# Editing a nanobody against bacterial ribosomal protein bS20

The starting design is a nanobody that sits against helices of bS20, a protein of the bacterial small ribosomal subunit. All structures and binding effects here are computed predictions, not measurements.

Target: MANTKSAKKSISIYERNRTRNRHYRTTMRSSVSKFLEVLESTSNPEEARAALHHTQKVIALSVSKGVIKKQTSERKVSRLYKHFNRKFSTAGKQAD

Starting nanobody: EVQLVESGGGLVQAGGSLRLSCVASGITLSNRLMAWYRQPPGNERDWVATIYLTFTIYADSVKGRFTVSRDNAKNTLYLQMNSLEPEDTATYYCWDFESEIWGQGTLVTVSS

Co-folded model of the target and the binder:
């Protein structure tokens, strides 16, 4: 039976990482949801951009903490900008 | 070493207002993802608001009544609580996502 101090320490670290990872995933999900909500309701691209940057920060911390891979984060960020540009890409270019 | 110290809690009548402070040391708040949480007596810790730069997300239960702000010169995060209700009674905590540090909390009691 591998019931050593090292094994017990490893199990405790695993539990903390799992709980921490769930926290970051939930926070990312909530931030994306709020960004999409703001994007749908506002005509001000700066307000939507502030919400976008909020979500990007959560994603960046999730990479830094090892919750998601950098490649996954790049796809998540790309989808956020696709949504943003779909609504606002022409507004800045068509200023009369 | 990161420390967060909440203050400004107390006893207030329903309909009243309070402003909570969270003074940070060991970090500079200006570019940090920060949050306010609260723990009502006998209940789980609930999310209140999250702020990054100029944008804040609020829980539905406090939207329109609570406002988060920060004073970068004082390295302090604020929670302005208006139109307080008895269900807002809780210990309020600030949280720094990067360092994963909680403050010790400040108790808010709202009496009817």
């Amino acid at each position: 039976m591998a019931n050593t101090k090292s094994a017990k320490k490893s199990i405790s670290i695993y539990e903390r990482n799992r709980t921490r990872n769930r926290h970051y995933r939930t926070t990312m999900r909530s931030s994306v949801s709020k960004f999409l909500e703001v994007l749908e309701s506002t005509s001000n691209p700066e307000e939507a951009r502030a919400a976008l940057h909020h979500t990007q920060k959560v994603i960046a911390l999730s990479v830094s903490k090892g919750v998601i891979k950098k490649q996954t984060s790049e796809r998540k960020v790309s989808r956020l900008y696709k949504h943003f540009n779909r609504k606002f890409s022409t507004a800045g270019k068509q200023a009369d | 070493e990161v420390q967060l110290v909440e203050s400004g809690g107390g006893l207030v009548q329903a309909g009243g207002s309070l402003r909570l402070s969270c003074v940070a040391s060991g970090i500079t708040l200006s570019n940090r993802l920060m949050a306010w949480y609260r723990q009502p007596p006998g209940n789980e810790r609930d999310w209140v608001a999250t702020i990054y730069l100029t944008f804040t997300i609020y829980a539905d239960s406090v939207k329109g009544r609570f406002t988060v702000s920060r004073d970068n010169a004082k390295n302090t995060l604020y929670l302005q609580m208006n139109s307080l209700e008895p269900e807002d009674t809780a210990t309020y905590y600030c949280w720094d996502f990067e360092s994963e540090i909680w403050g010790q909390g400040t108790l808010v009691t709202v009496s009817s």

Numbering runs sequentially along each chain, and residues are the nanobody's unless marked as the target's. In CDR2, T50, Y52, F55 and I57 surround target H54, with F55 and I57 also reaching target K34. CDR1's L33 rests on target K57, V58 and L61. In CDR3, F97 lies against target Y24, E98 makes a backbone hydrogen bond to target K65, and E100 forms a salt bridge with target R20.

Each round edits the reference, the best design so far.

## Round 1: Y52W and F55V

The predicted effect of Y52W with F55V is strongly negative. W52 hydrogen-bonds to target H54 but leaves target H53 and K57. V55 keeps only target K34, giving up target V38, A50, A51 and H54. T50 and I57 also lose target H54. The thinner packing probably outweighs a new salt bridge between E98 and target K57.

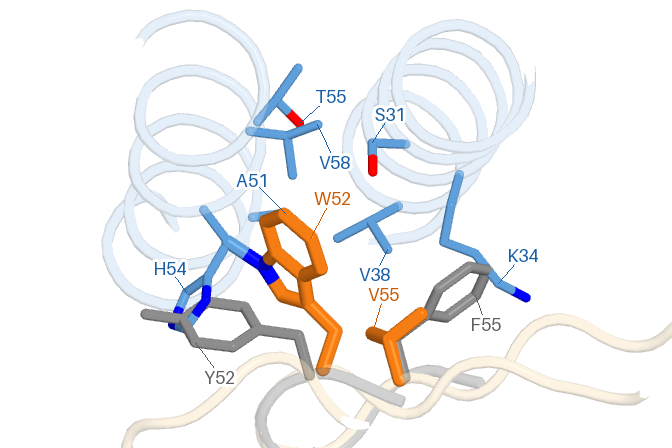
Y52W and F55V near target K34 and H54, with the old binder overlaid on the new pose (old side chains gray, new orange, target blue). The close-ups each come from a single predicted structure, whose polar contacts are dashed; the text goes by what most predictions agree on, which may be fewer bonds.

## Round 2: I57Y and E100Y

I57Y with E100Y gives a much poorer predicted binder, with no reliable placement on the target. Tyrosine cannot reproduce E100's salt bridge to target R20, and a ring may crowd I57's site beside target S31, K34 and H54.

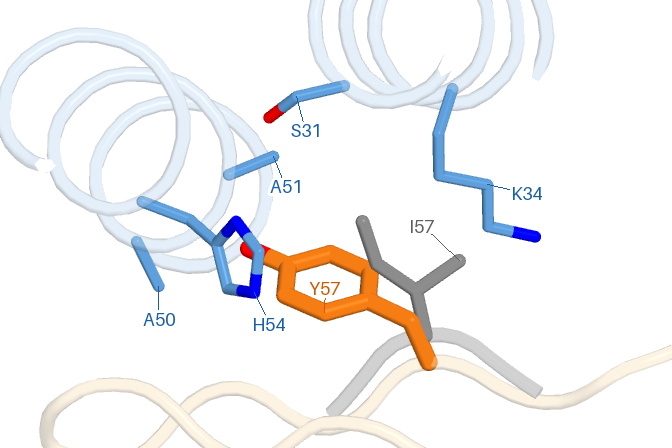
I57Y overlaid on the reference pose, near target S31, K34 and H54.

## Round 3: Y52K and E98Y

With Y52K and E98Y, the modelled interaction gets far weaker. The binding geometry is uncertain, but charge is a plausible cause: one edit puts a lysine near target K57, and the other removes an acid near target K65.

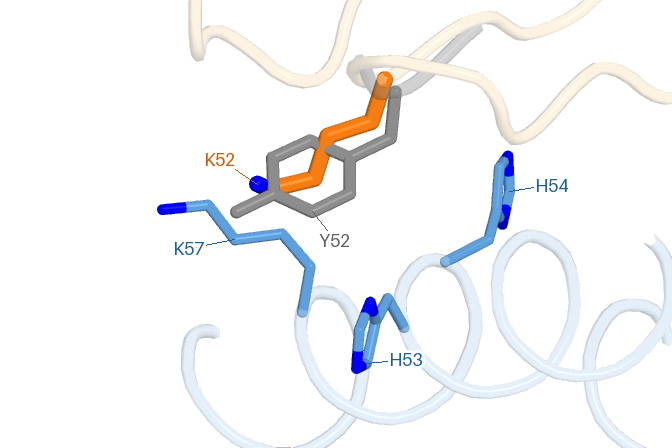
Y52K overlaid on the reference pose, beside target H53, H54 and K57.

## Round 4: F97L and E100A

Combining F97L and E100A has a large negative predicted effect, and no dependable pose emerges. Leucine replaces a ring lying against target H23, Y24, T27 and L61. Alanine can make neither E100's salt bridge to target R20 nor its hydrogen bond to target Y24.

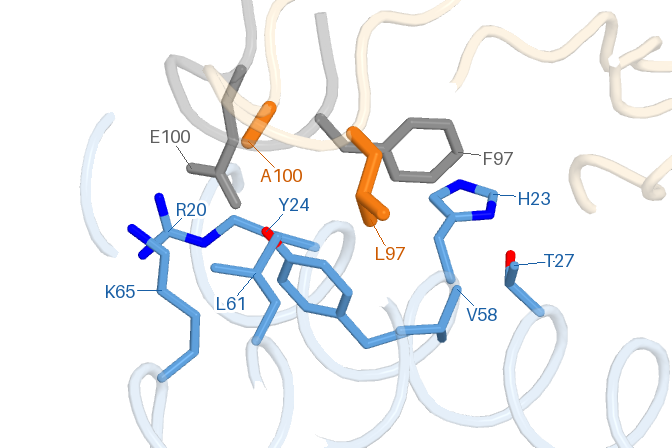
F97L and E100A with target R20, Y24, T27 and L61.

## Round 5: Y52D and E100D

The variant carrying Y52D and E100D is a better predicted binder and becomes the reference. Where tyrosine only packed, D52 hydrogen-bonds to target H54 and forms a salt bridge with target K57, a plausible source of the gain. The shorter D100 still touches target R20 and Y24, without the former polar bonds.

Elsewhere, R45, W47 and W95 pick up target R22, T26 and H23, respectively. L33 loses target V58 and L61, and T50 loses target H54.

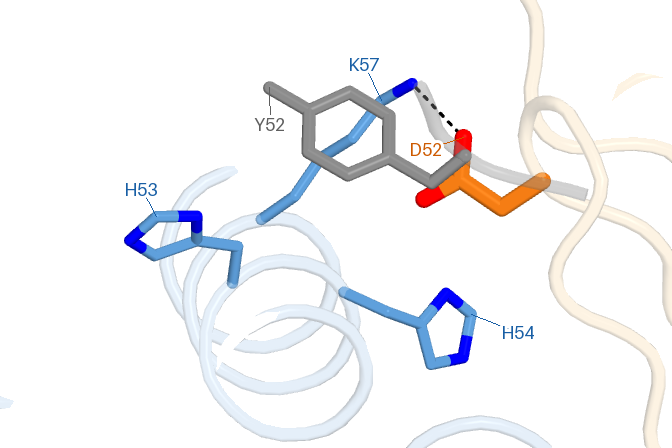
Y52D beside target H53, H54 and K57.

## Round 6: D52Q and F97N

D52Q and F97N make the modelled interaction much weaker, leaving the pose unresolved. Glutamine lacks the charge that pairs with target K57. Polar asparagine probably suits the largely nonpolar patch of target Y24, T27, V58 and L61 less well than phenylalanine does.

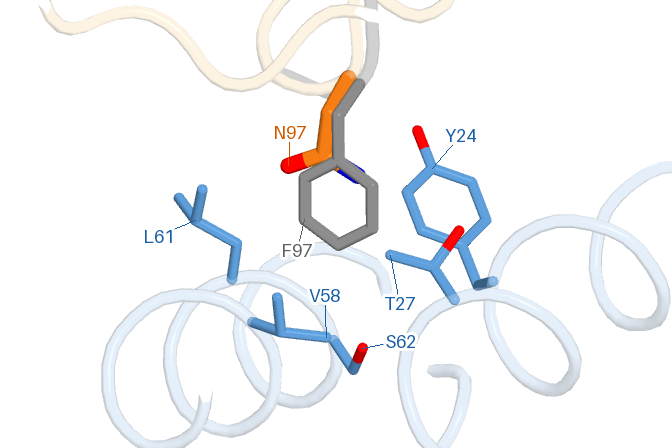
F97N overlaid on the reference pose, among target Y24, T27, V58 and L61.

## Round 7: R32E and D100S

For R32E with D100S, the predicted effect is sharply negative, and the nanobody cannot be placed with confidence. R32 has no persistent target contact to explain this. Serine removes a negative charge beside target R20, which may matter even without a salt bridge.

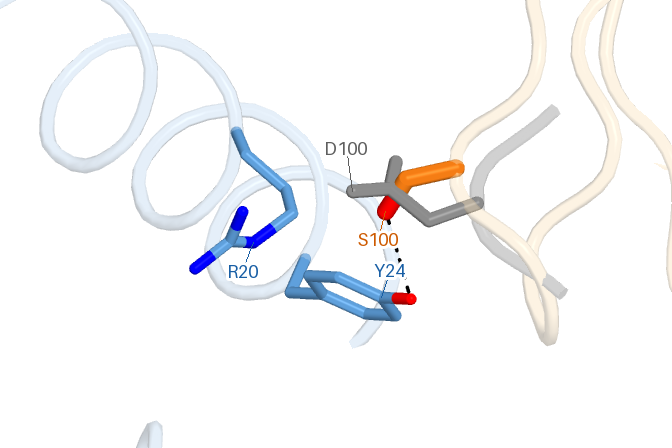
D100S beside target R20 and Y24.

## Round 8: F55L and S99H

The modelled interaction gets stronger with F55L and S99H, and both carry forward. Leucine preserves the packing against target K34 and H54 but drops target A51. Residue 99 only grazes target K65, before and after. These contacts do not explain the gain.

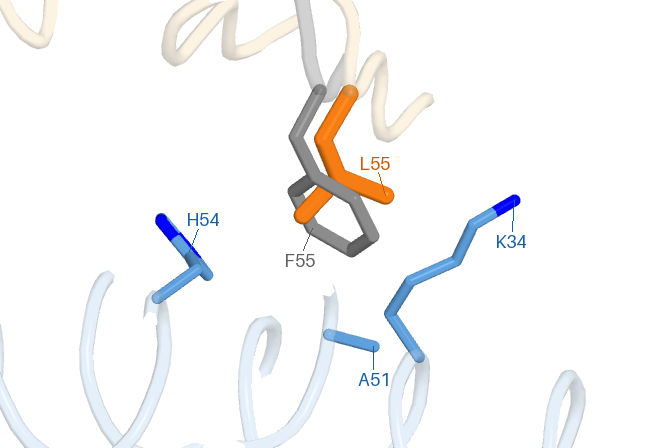
F55L with target K34, A51 and H54.

## Round 9: L33F and I57P

L33F plus I57P yields a far poorer predicted binder with no settled pose. Phenylalanine may be too bulky where L33 meets target H54. Proline, replacing an isoleucine that rests on target K34, could distort the CDR2 backbone.

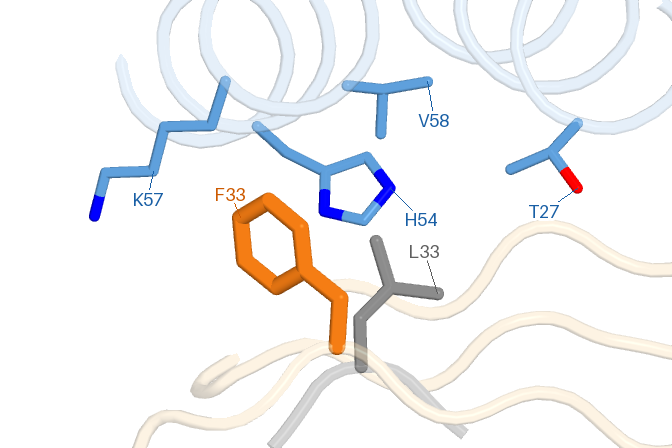
L33F near target T27, H54, K57 and V58.

## Round 10: L53G and F97I

L53G and F97I have a positive predicted effect, and both join the reference. I97 retains the packing and backbone hydrogen bond with target Y24 while releasing target T27, V58 and L61, and L33 loses target H54. Neither residue at 53 engages the target steadily. The contacts leave the improvement unexplained, though glycine might ease the turn beside D52.

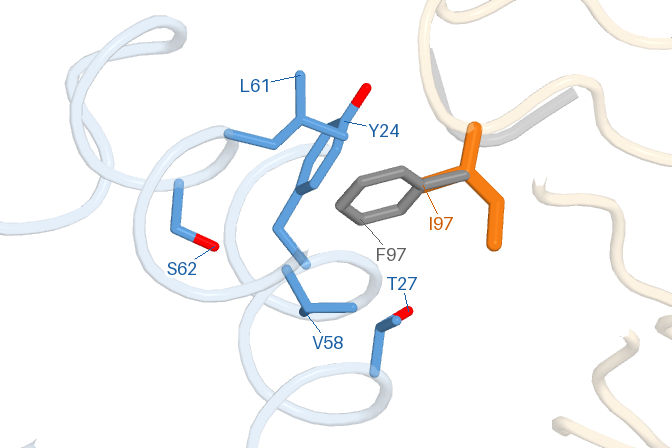
F97I with target Y24, T27, V58 and L61.

## Round 11: L55Y and H99G

After L55Y and H99G, the modelled interaction is essentially unchanged, so the reference stays. Y55 keeps target H54 and trades target K34 for target A51, while residue 99 still only brushes target K65. New packing of D52 on target K57 and I57 on target S31 brings no clear net benefit.

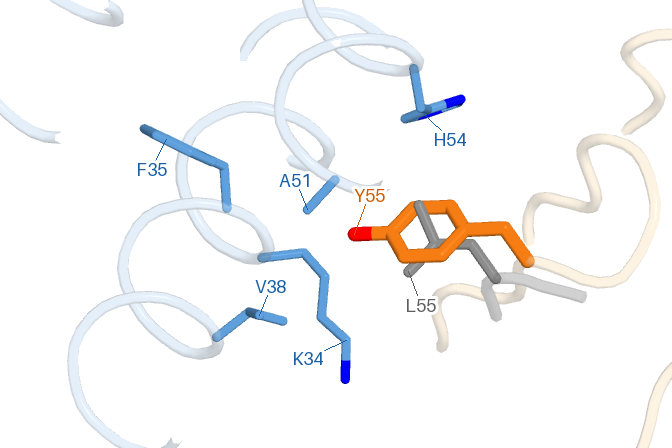
L55Y near target K34, A51 and H54.

## Round 12: L55D and T56L

Introducing L55D and T56L makes a much poorer predicted binder, whose placement is unreliable. Aspartate removes the nonpolar surface that L55 lays against target K34 and H54. Leucine might also disturb T56's backbone hydrogen bond to target K34.

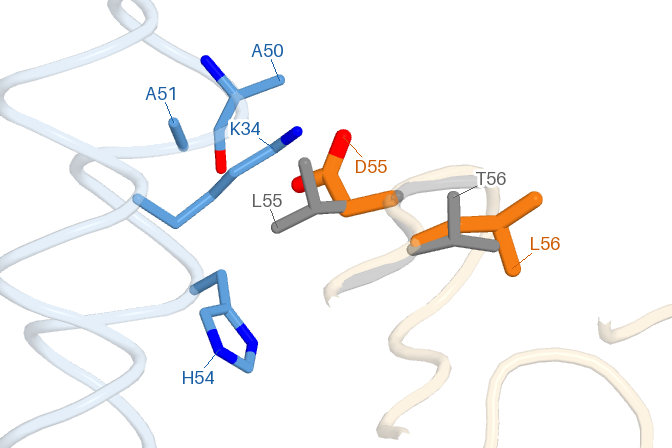
L55D and T56L overlaid on the reference pose, near target K34 and H54.

## Round 13: D52Y and E98G

The predicted effect of D52Y with E98G is negative. The nanobody takes a different pose, with Y52 against target H54, K57, V58 and L61. Backbone hydrogen bonds link Y52 to target H54 and G98 to target K65. The broader packing apparently fails to offset the loss of both acids, including the salt bridge to target K57.

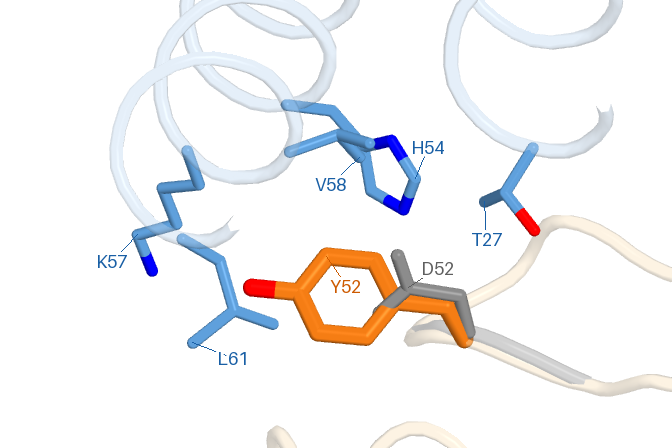
D52Y near target H54, K57, V58 and L61, with the old binder overlaid on the new pose.

## Round 14: I57Y and W95S

With I57Y and W95S, the modelled interaction gets much weaker, and no trustworthy pose results. Serine is too small to replace tryptophan against target H23 and Y24. Tyrosine may fit badly where I57 meets target S30 and K34, although, as in round 2, its effect is not isolated.

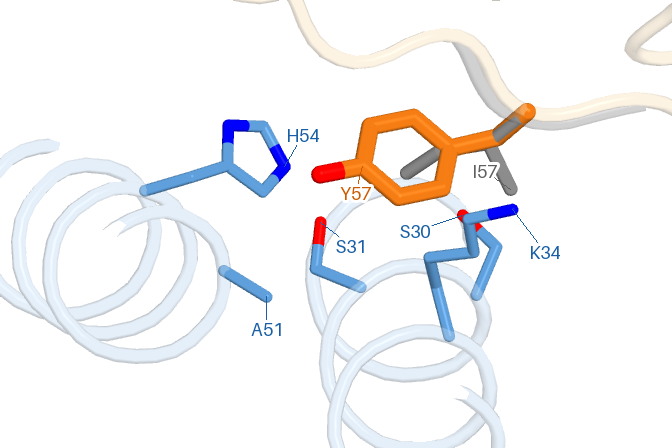
I57Y overlaid on the reference pose, beside target S30, K34 and H54.

## Round 15: W95T and D100Q

W95T and D100Q together have a strongly negative predicted effect. The resulting contacts are uncertain, but threonine removes the broad ring covering target H23 and Y24, and glutamine removes the charge near target R20. Either could be responsible.

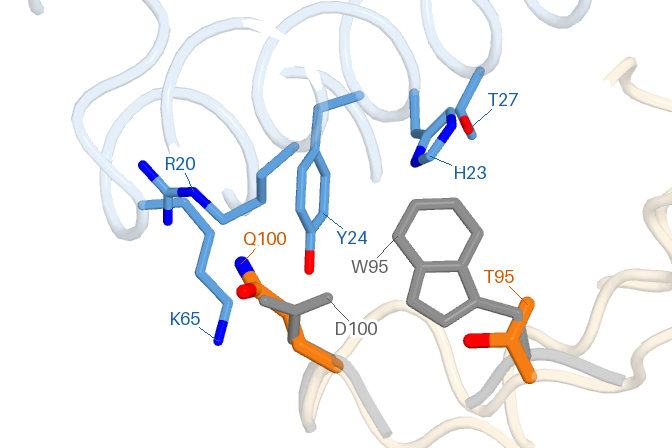
W95T and D100Q overlaid on the reference pose, near target R20, H23 and Y24.

## Round 16: D52Y and I97F

D52Y with I97F produces a far poorer predicted binder. F97 regains target T27, V58 and L61, and L33 picks up target T27. Y52 still touches target H54 but loses both that hydrogen bond and the salt bridge to target K57, suggesting that these polar bonds matter more than the added packing.

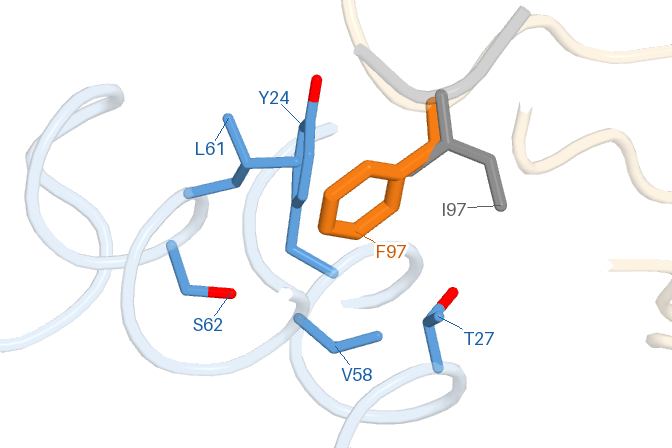
I97F among target Y24, T27, V58 and L61.

## The final design: Y52D, L53G, F55L, F97I, S99H and E100D

The round 10 design is the best overall. It is a far better predicted binder than the start, with a confidently modelled interface.

Final nanobody: EVQLVESGGGLVQAGGSLRLSCVASGITLSNRLMAWYRQPPGNERDWVATIDGTLTIYADSVKGRFTVSRDNAKNTLYLQMNSLEPEDTATYYCWDIEHDIWGQGTLVTVSS

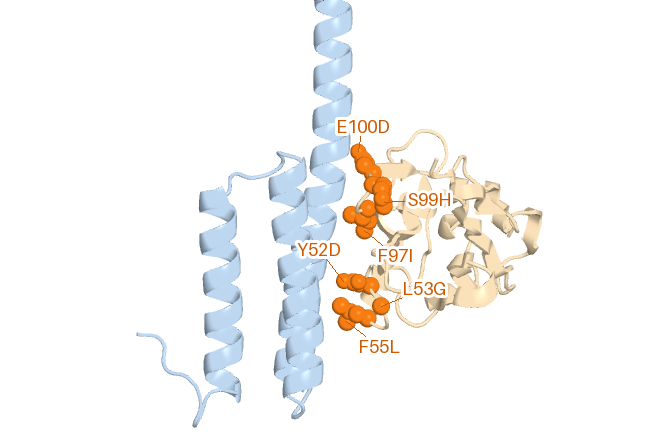
The final complex, with the target pale blue, the binder pale orange and side chains that differ from the start as orange spheres.

## What bS20 wants from a binder

Because the edits come in pairs, preferences at single positions are inferences. In CDR2, the predictions favor aspartate at 52, bonded to target H54 and K57. Position 55 suits a sizeable hydrophobic side chain against target H54, such as leucine, with tyrosine apparently tolerated. T56 and I57 hold target K34.

In CDR3, they favor tryptophan at 95 over target H23 and Y24, a nonpolar residue such as isoleucine at 97, and an acid at 100 near target R20. E98 supplies a backbone hydrogen bond to target K65. The framework completes the interface, with Y37 and W102 on target H23, W47 on target T26 and S30, and E44 paired with target R22.

The predictions disfavor variants that remove the acid at 52 or 100, shrink 95, put a small or charged residue at 55, place tyrosine or proline at 57, or make 97 polar. On this basic, helical surface, well-placed negative charge appears to count for more than extra aromatic bulk.